Biochemist: How does a nanobody grip a patch of strands and loops with plenty of nonpolar surface but no charged side chains? That is the problem posed by this site on a DUF4115 domain-containing protein from a Planctomycetota bacterium.

The target sequence: MTPSLDPPIRAPSTVMEGGTLVVETAAGVKEVTIAIPGGGTRRVRVSNGRAEFLLPPGVRGGTPIFVGDGTKPVPFTTTVMVVGSP

The starting nanobody, numbered sequentially rather than by an antibody scheme: QVQLQESGGGLVQAGGSLRLSCAASGSIASLDVVGWYRQAPGKQRELVAHSIGGDLTYYADSVKGRFTISRDNAKNTVYLQMNSLKPEDTAVYYCNAIALDPDFKLTHYWGQGTQVTVSS

Structure prediction before any mutation:
């Protein structure tokens, strides 16, 4: 048995307003969970090691997006910051 | 549960500096996002700065280059260093934190606010 050093999910540090967040996943991850302050929690299906999430309207720069792998009792979580266009 | 208490506000002349502090009752290292908002009379509360995780900071365009957010995990405190203050910075400043629980639900914590008044 070889323990994996790779995290179950990887996401970019930032995503543009109105953009699509692409989350890469390890094998076996079927779904990612996305939480946005004021925007609730979403579940996104993984396909070919990727989950894609189009940011809803009104998610502005400075907003943190939390992405998790759905593991219980404590999920692996990473955070993405929304940025405005230059 | 996290309780937040701001301090360091006051009256300052334009061009001056203030440092706001926000003491947290729980471990700040366990908070996913900490930050500062402000609200001027008759305006909506607006984001000033976030410290996201250990590595990322965000600043509103109106304060970039003048304000700096920082954390001191050993003192369980968040700071906002405000330099080159302008009358437009006059507002109540609120400390904010966001925690994500294991059920992937967000909890927002707010301080009670500290007044900053910048005179011309």
């Amino acid at each position: 048995m070889t323990p994996s050093l790779d995290p179950p999910i990887r996401a970019p540090s930032t995503v543009m307003e109105g953009g699509t967040l692409v989350v890469e996943t390890a094998a076996g991850v079927k779904e990612v969970t996305i939480a946005i302050p004021g925007g609730g929690t979403r579940r996104v299906r993984v396909s070919n090691g990727r989950a894609e999430f189009l940011l809803p309207p009104g998610v502005r720069g400075g907003t943190p997006i939390f992405v998790g792998d759905g593991t219980k009792p404590v999920p692996f979580t990473t955070t993405v910051m929304v940025v405005g266009s230059p | 549960q996290v309780q937040l208490q701001e301090s360091g506000g006051g009256l300052v002349q334009a061009g001056g500096s203030l440092r706001l502090s926000c003491a947290a009752s729980g471990s700040i290292a366990s908070l996913d996002v900490v930050g500062w908002y402000r609200q001027a009379p008759g305006k909506q509360r607006e984001l000033v700065a976030h410290s996201i995780g250990g590595d990322l900071t965000y600043y509103a365009d109106s304060v970039k280059g003048r304000f700096t957010i920082s954390r001191d995990n050993a003192k369980n405190t968040v700071y906002l260093q405000m330099n080159s203050l302008k009358p437009e910075d006059t507002a109540v400043y609120y400390c904010n934190a966001i925690a994500l629980d294991p059920d992937f639900k967000l909890t927002h914590y707010w301080g009670q606010g500290t007044q900053v008044t910048v005179s011309s």

Structural biologist: The options are matching its shape and hydrogen bonding to its backbone or hydroxyls. All structures and binding changes here are computed, and none is confirmed by measurement.

Biochemist: With the starting design as the baseline, is Ile52Glu/Phe104Asn/Leu106Val likely to reinforce the interaction?

Structural biologist: No, it likely undermines it badly, leaving no reliable pose. In the binder's CDR3, Phe104 lies against target Thr33 to Ala35, Phe66 to Gly68, Pro75 and Thr77, with Leu106 alongside. CDR2's Ile52 covers target Thr79 and Met81. Smaller or polar replacements plausibly forfeit that packing, though no single edit can be blamed.

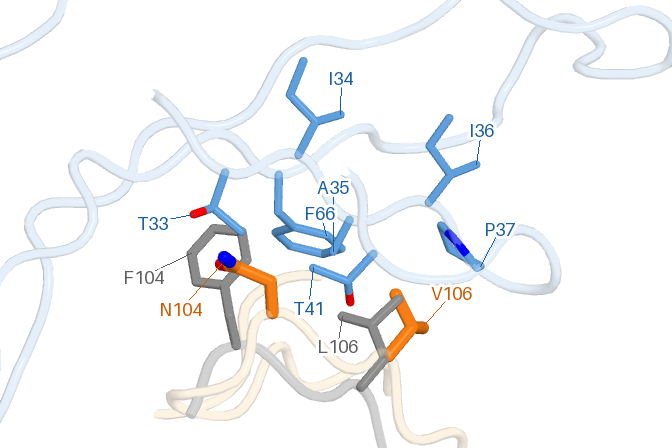
Phe104Asn/Leu106Val is overlaid on the earlier pose near target Ala35 and Phe66, with old side chains gray, new ones orange and target residues blue. In every panel, a dashed line is a polar contact in that particular model; the text follows the consensus of the predictions, so the two can differ.

Biochemist: How should Leu56Arg/Leu106His rank against the baseline?

Structural biologist: Far below in predicted binding, with no dependable pose. CDR2's Leu56 touches target Ser13, while Leu106 rests on target Ala35, Ile36, Pro37 and Phe66. A polar imidazole may suit that greasy patch poorly, but the arginine's part is unresolved.

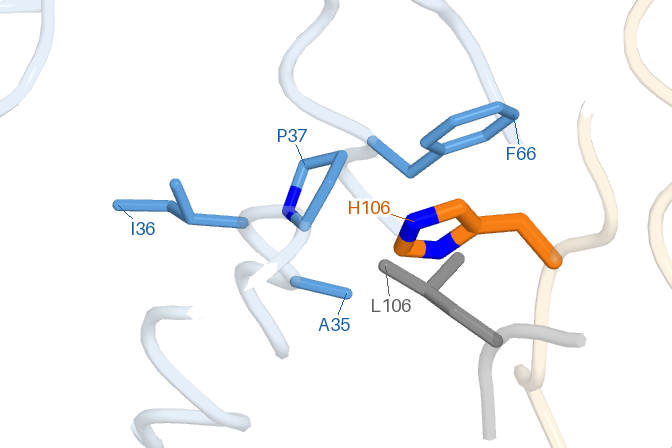
Leu106His is shown beside target Ala35, Ile36, Pro37 and Phe66.

Biochemist: Does Thr57Ile/Tyr58Leu/Ile98Val hurt binding?

Structural biologist: Yes, severely, by prediction, and the placement becomes uncertain. In CDR2, Thr57 only grazes target Met81, but Tyr58 covers it along with Gly61 and Gly62. CDR3's Ile98 meets target Pro37 and Phe66. Glycines let a flat ring approach closely, so losing the tyrosine may matter, as may shortening the isoleucine.

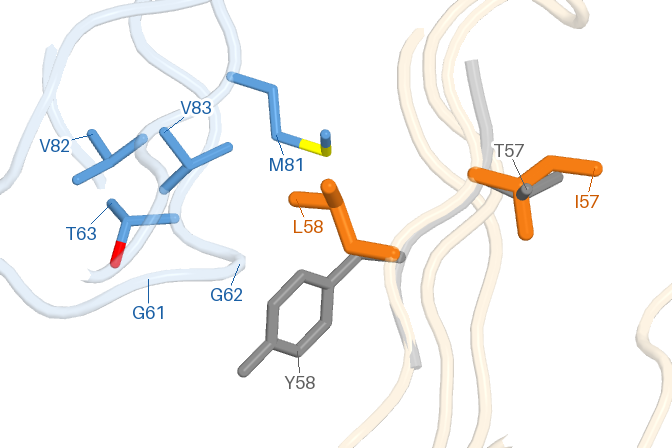
Thr57Ile/Tyr58Leu is overlaid on the earlier pose near target Gly61, Gly62 and Met81.

Biochemist: Suppose I claim Val33Ile/Pro102Tyr makes a better binder. Do you agree?

Structural biologist: I disagree; it is predicted to be about equal. In CDR1, Ile33 meets target Pro64 and Phe66 just as valine does. CDR3's Tyr102 rests on target Pro73 to Pro75, which proline scarcely reaches, but binder Leu56 leaves target Ser13. The changes may offset each other, and the baseline stays.

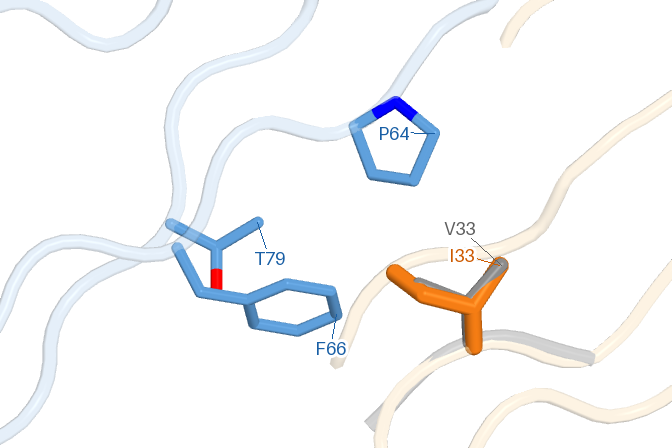
Val33Ile is shown beside target Pro64, Phe66 and Thr79.

Biochemist: Is His50Phe/Leu56Phe likely to strengthen the interaction?

Structural biologist: No, it likely weakens it greatly, and no convincing pose emerges. CDR2's His50 hydrogen bonds to the backbone of target Gly62, which phenylalanine's side chain cannot do. A ring replacing Leu56 might also crowd target Ser13.

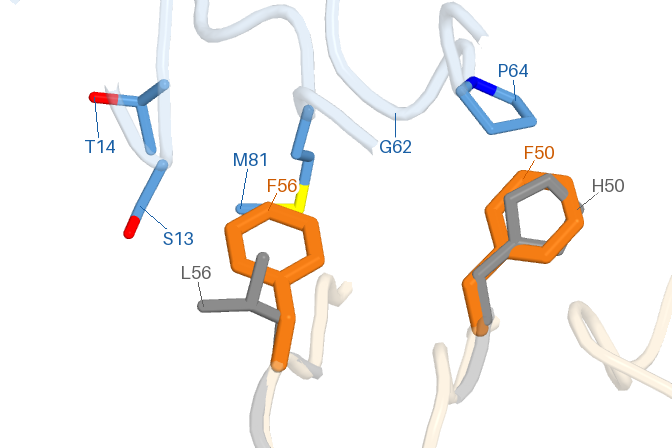
His50Phe/Leu56Phe is overlaid on the earlier pose near target Ser13, Gly62 and Pro64.

Biochemist: Where does Leu56Phe/Leu100Trp rank?

Structural biologist: Far below the baseline in predicted binding, again without a trustworthy pose. CDR3's Leu100 sits against target Phe66 and Thr77, where an indole may be too bulky. Leu56Phe is shared with the previous trial, so it is also suspect.

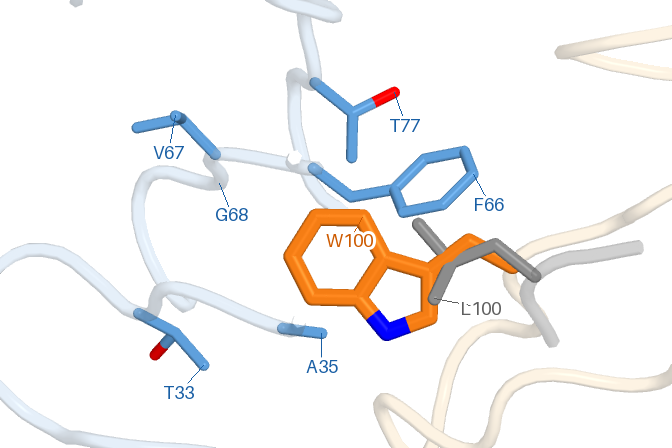
Leu100Trp is shown near target Phe66 and Thr77.

Biochemist: Does Leu56Arg/His108Tyr hurt binding?

Structural biologist: No, it is predicted to help, and becomes the baseline. Arg56 keeps leucine's contact with target Ser13, reaches Met81, and hydrogen bonds to the backbones of Ser13 and Thr79. CDR3's His108 only brushes target Pro37, whereas Tyr108 rests on it and bonds to the Gly38 backbone. Binder Asp32 loses target Phe66.

Both new side chains seem suited to reaching backbone partners, so neither gets sole credit. Since arginine can fit here, Leu106His looks the likelier culprit in the second trial.

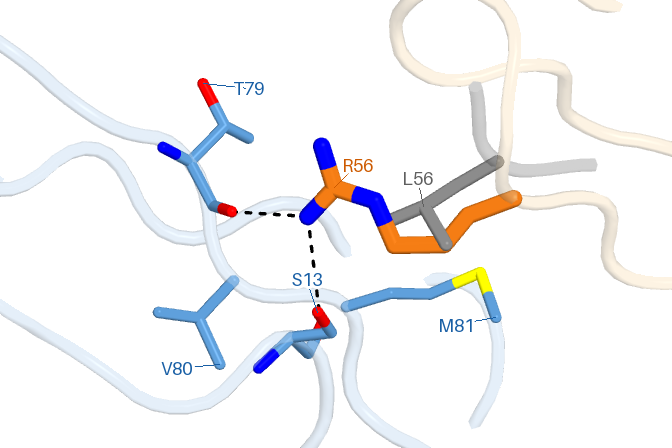
Leu56Arg is shown with target Ser13, Thr79 and Met81.

Biochemist: Val33Trp/Thr57Trp binds better still: agree or disagree?

Structural biologist: Disagree; it is expected to bind worse. Trp33 keeps target Phe66 but loses Pro64, and Trp57 finds no stable contact. Binder Ile52, Leu100 and Phe104 also lose some packing, suggesting that the added bulk shifts the fit.

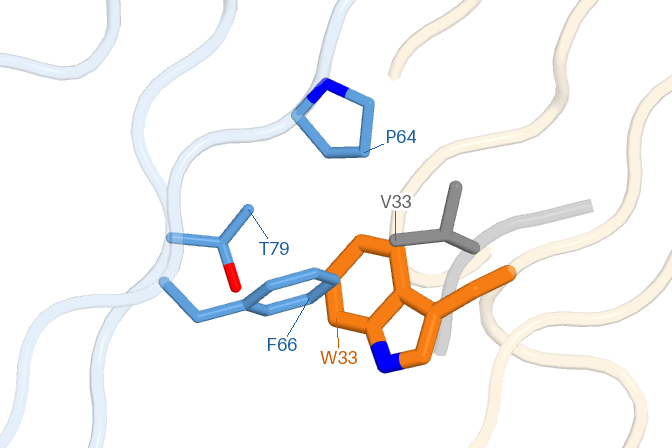
Val33Trp is shown near target Pro64, Phe66 and Thr79.

Biochemist: Is Ile52Val/Phe104Ile likely to reinforce the interaction?

Structural biologist: No, it likely undermines it. Val52 holds target Thr79 and Met81 but gives up Pro64, which binder His50 picks up. Ile104 retains only target Thr33 from phenylalanine's broad footprint, and the backbone hydrogen bond to target Thr41 disappears. That loss probably dominates, suggesting that hydrophobicity cannot substitute for the ring's shape.

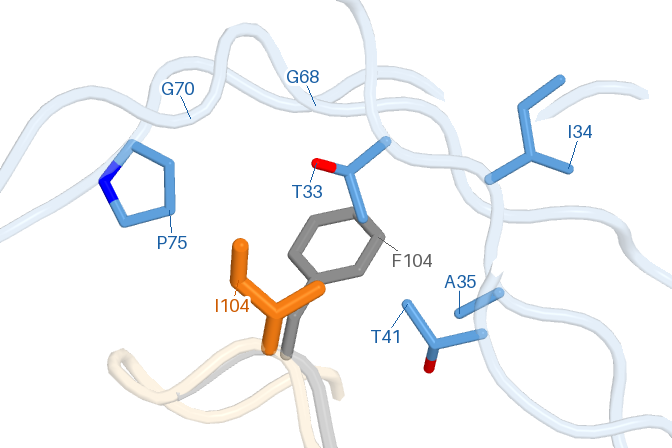
Phe104Ile is shown near target Thr33, Ala35, Thr41 and Pro75.

Biochemist: How should Asp32Asn/Ile52Leu/Asp101Ser rank?

Structural biologist: Above the baseline in predicted binding, so all three edits carry forward. CDR1's Asn32 meets target Phe66, where aspartate has no stable contact. Leu52 keeps target Thr79 and Met81 but not Pro64, and binder Leu100 leaves target Thr77. CDR3's position 101 has no lasting contact before or after. Shedding negative charges near an uncharged surface may help, though that is an inference.

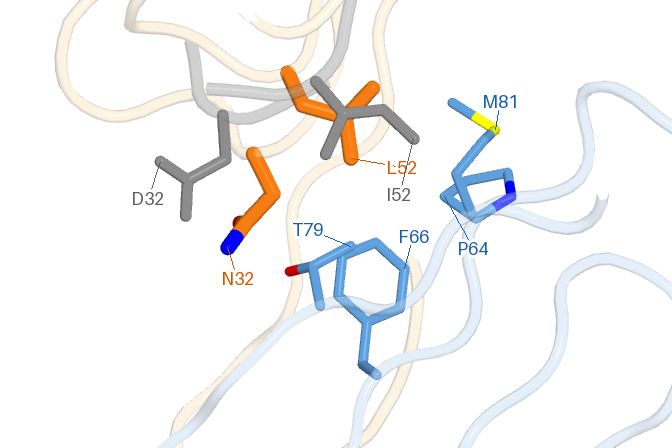
Asp32Asn/Ile52Leu is shown with target Pro64, Phe66, Thr79 and Met81.

Biochemist: Does Leu52Lys/Tyr58Phe hurt binding?

Structural biologist: Yes, the predicted loss is large. Lys52 gains a hydrogen bond to the backbone of target Thr79 but abandons Met81. Phe58, lacking the hydroxyl, loses tyrosine's packing and backbone bond at target Gly61. Binder Arg56 also loses its bond to target Ser13. The new bond apparently cannot repay those losses.

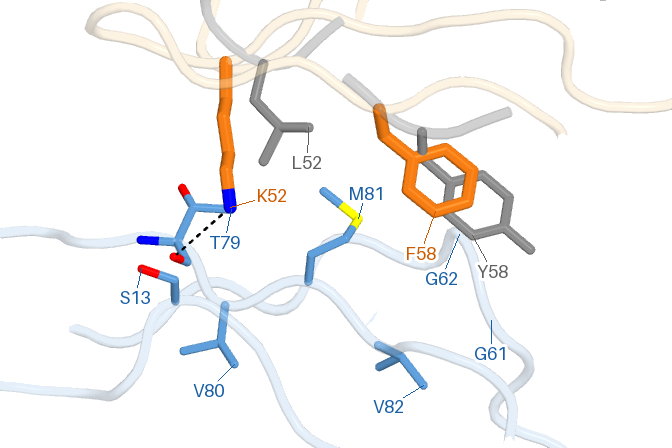
Leu52Lys/Tyr58Phe is shown with target Gly61, Gly62, Thr79 and Met81.

Biochemist: My next claim is that Arg56Lys/Leu100Ile is the better binder. Agreed?

Structural biologist: No, it is modelled as binding worse. Lys56 still bonds to the backbone of target Thr79 but merely touches Ser13. Ile100 meets target Phe66 as leucine does, and binder Phe104 gains packing on target Thr41. Arginine's broad guanidinium probably bridges backbone sites better than lysine's amine, though isoleucine's branching could contribute.

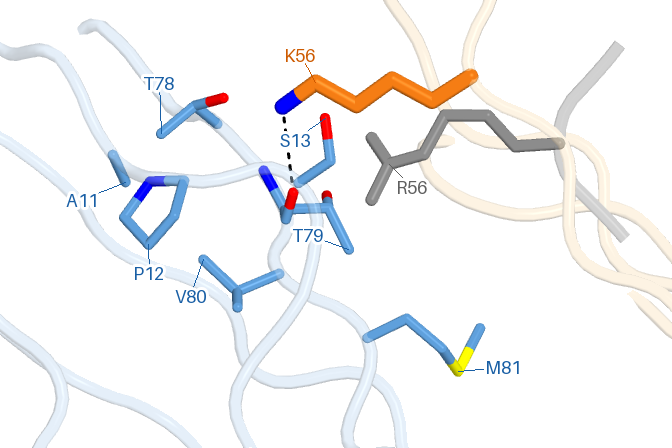
Arg56Lys is shown with target Ser13, Thr79 and Met81.

Biochemist: Is Phe104Val/Leu106Tyr/Tyr108Phe likely to strengthen the interaction?

Structural biologist: No, a steep drop is predicted, with no credible pose. Valine cannot span Phe104's footprint, tyrosine may crowd Leu106's place by target Ala35, Pro37 and Phe66, and Phe108 lacks a hydroxyl for target Gly38. Any of these could be responsible.

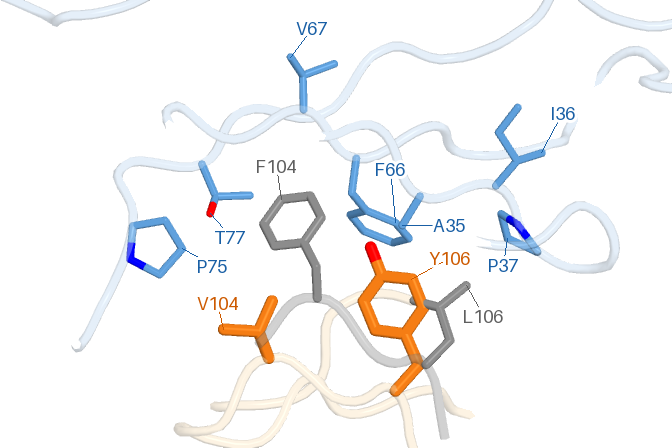
Phe104Val/Leu106Tyr is overlaid on the earlier pose near target Ala35, Pro37 and Phe66.

Biochemist: Where does Gly53Arg/Asp55Gly rank?

Structural biologist: Above the baseline in predicted binding, and it takes over. Neither CDR2 position holds a stable target contact, before or after. Binder Leu52 gains target Pro64, while binder Ile98 loses target Phe66. The contacts don't explain the gain; altered loop shape or charge might.

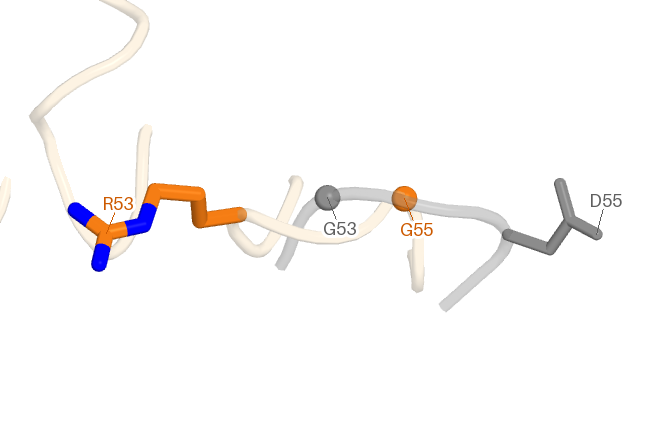
Gly53Arg/Asp55Gly is shown with no target residue close enough to draw.

Biochemist: Does Asn32Ile/Arg56Asp/Ile98Thr hurt binding?

Structural biologist: Yes, heavily, in the prediction. Ile32 keeps target Phe66, but Asp56 loses arginine's bonds to target Ser13 and Thr79, plausibly because it is short and cannot donate to backbone carbonyls. Thr98 gives up target Pro37 and only skims Phe66. Binder Leu52 and Tyr58 also lose target Pro64 and Gly61, respectively.

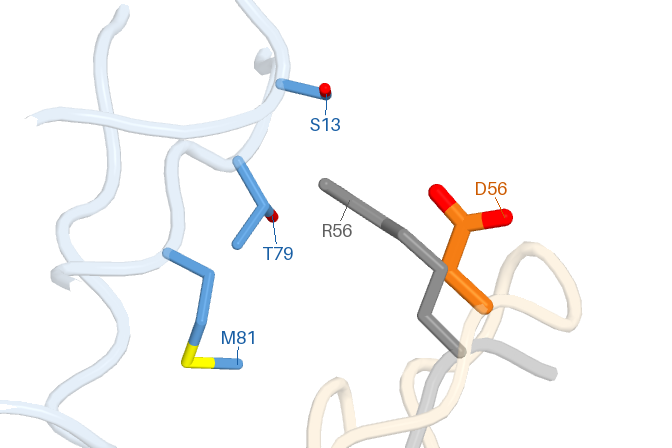
Arg56Asp is shown near target Ser13, Thr79 and Met81.

Biochemist: Agree or disagree: Asn32His/His50Tyr/Phe104Asp is a better binder?

Structural biologist: Disagree; predicted binding is far worse, and no pose is reliable. Aspartate would put a charge into Phe104's largely nonpolar seat. Tyr50 may be too long to preserve histidine's bond to target Gly62, and His32 changes the contact with target Phe66. Their effects cannot be separated.

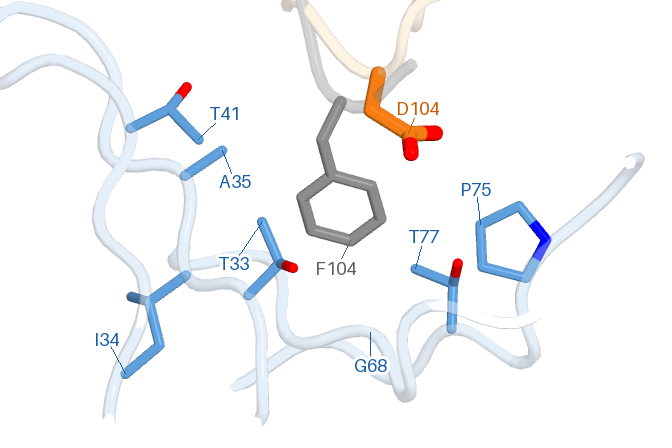
Phe104Asp is overlaid on the earlier pose near target Thr33, Ala35, Pro75 and Thr77.

Biochemist: Which design comes out best overall?

Structural biologist: The one carrying Asp32Asn/Ile52Leu/Gly53Arg/Asp55Gly/Leu56Arg/Asp101Ser/His108Tyr. It is predicted to bind far better than the start, with a confidently modelled interface.

Its sequence: QVQLQESGGGLVQAGGSLRLSCAASGSIASLNVVGWYRQAPGKQRELVAHSLRGGRTYYADSVKGRFTISRDNAKNTVYLQMNSLKPEDTAVYYCNAIALSPDFKLTYYWGQGTQVTVSS

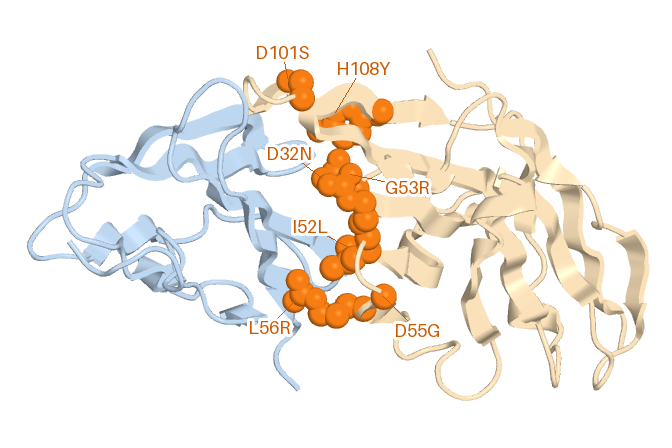
The final complex shows the target in pale blue, the binder in pale orange and the changed side chains as orange spheres.

Biochemist: What does this target want from a binder?

Structural biologist: The predictions favor a nonpolar core around target Phe66: the binder's aromatic Phe104, supported by aliphatic Leu100, Leu106 and Val33, with neutral Asn32 alongside. Binder Ile98 covers target Pro37, and Leu52 covers target Pro64 and Met81.

Around that core, they favor side chains that hydrogen bond to target backbone: His50 to Gly62, Arg56 to Ser13 and Thr79, and Tyr108 to Gly38, with the binder's Tyr58 lying over target Gly61 and Gly62.

They disfavor replacing Phe104, charge at binder position 52, aspartate or phenylalanine at 56, large rings at 33, 100 or 106, and removing those tyrosine hydroxyls. Every trial combines edits, so each preference for a single position remains an inference.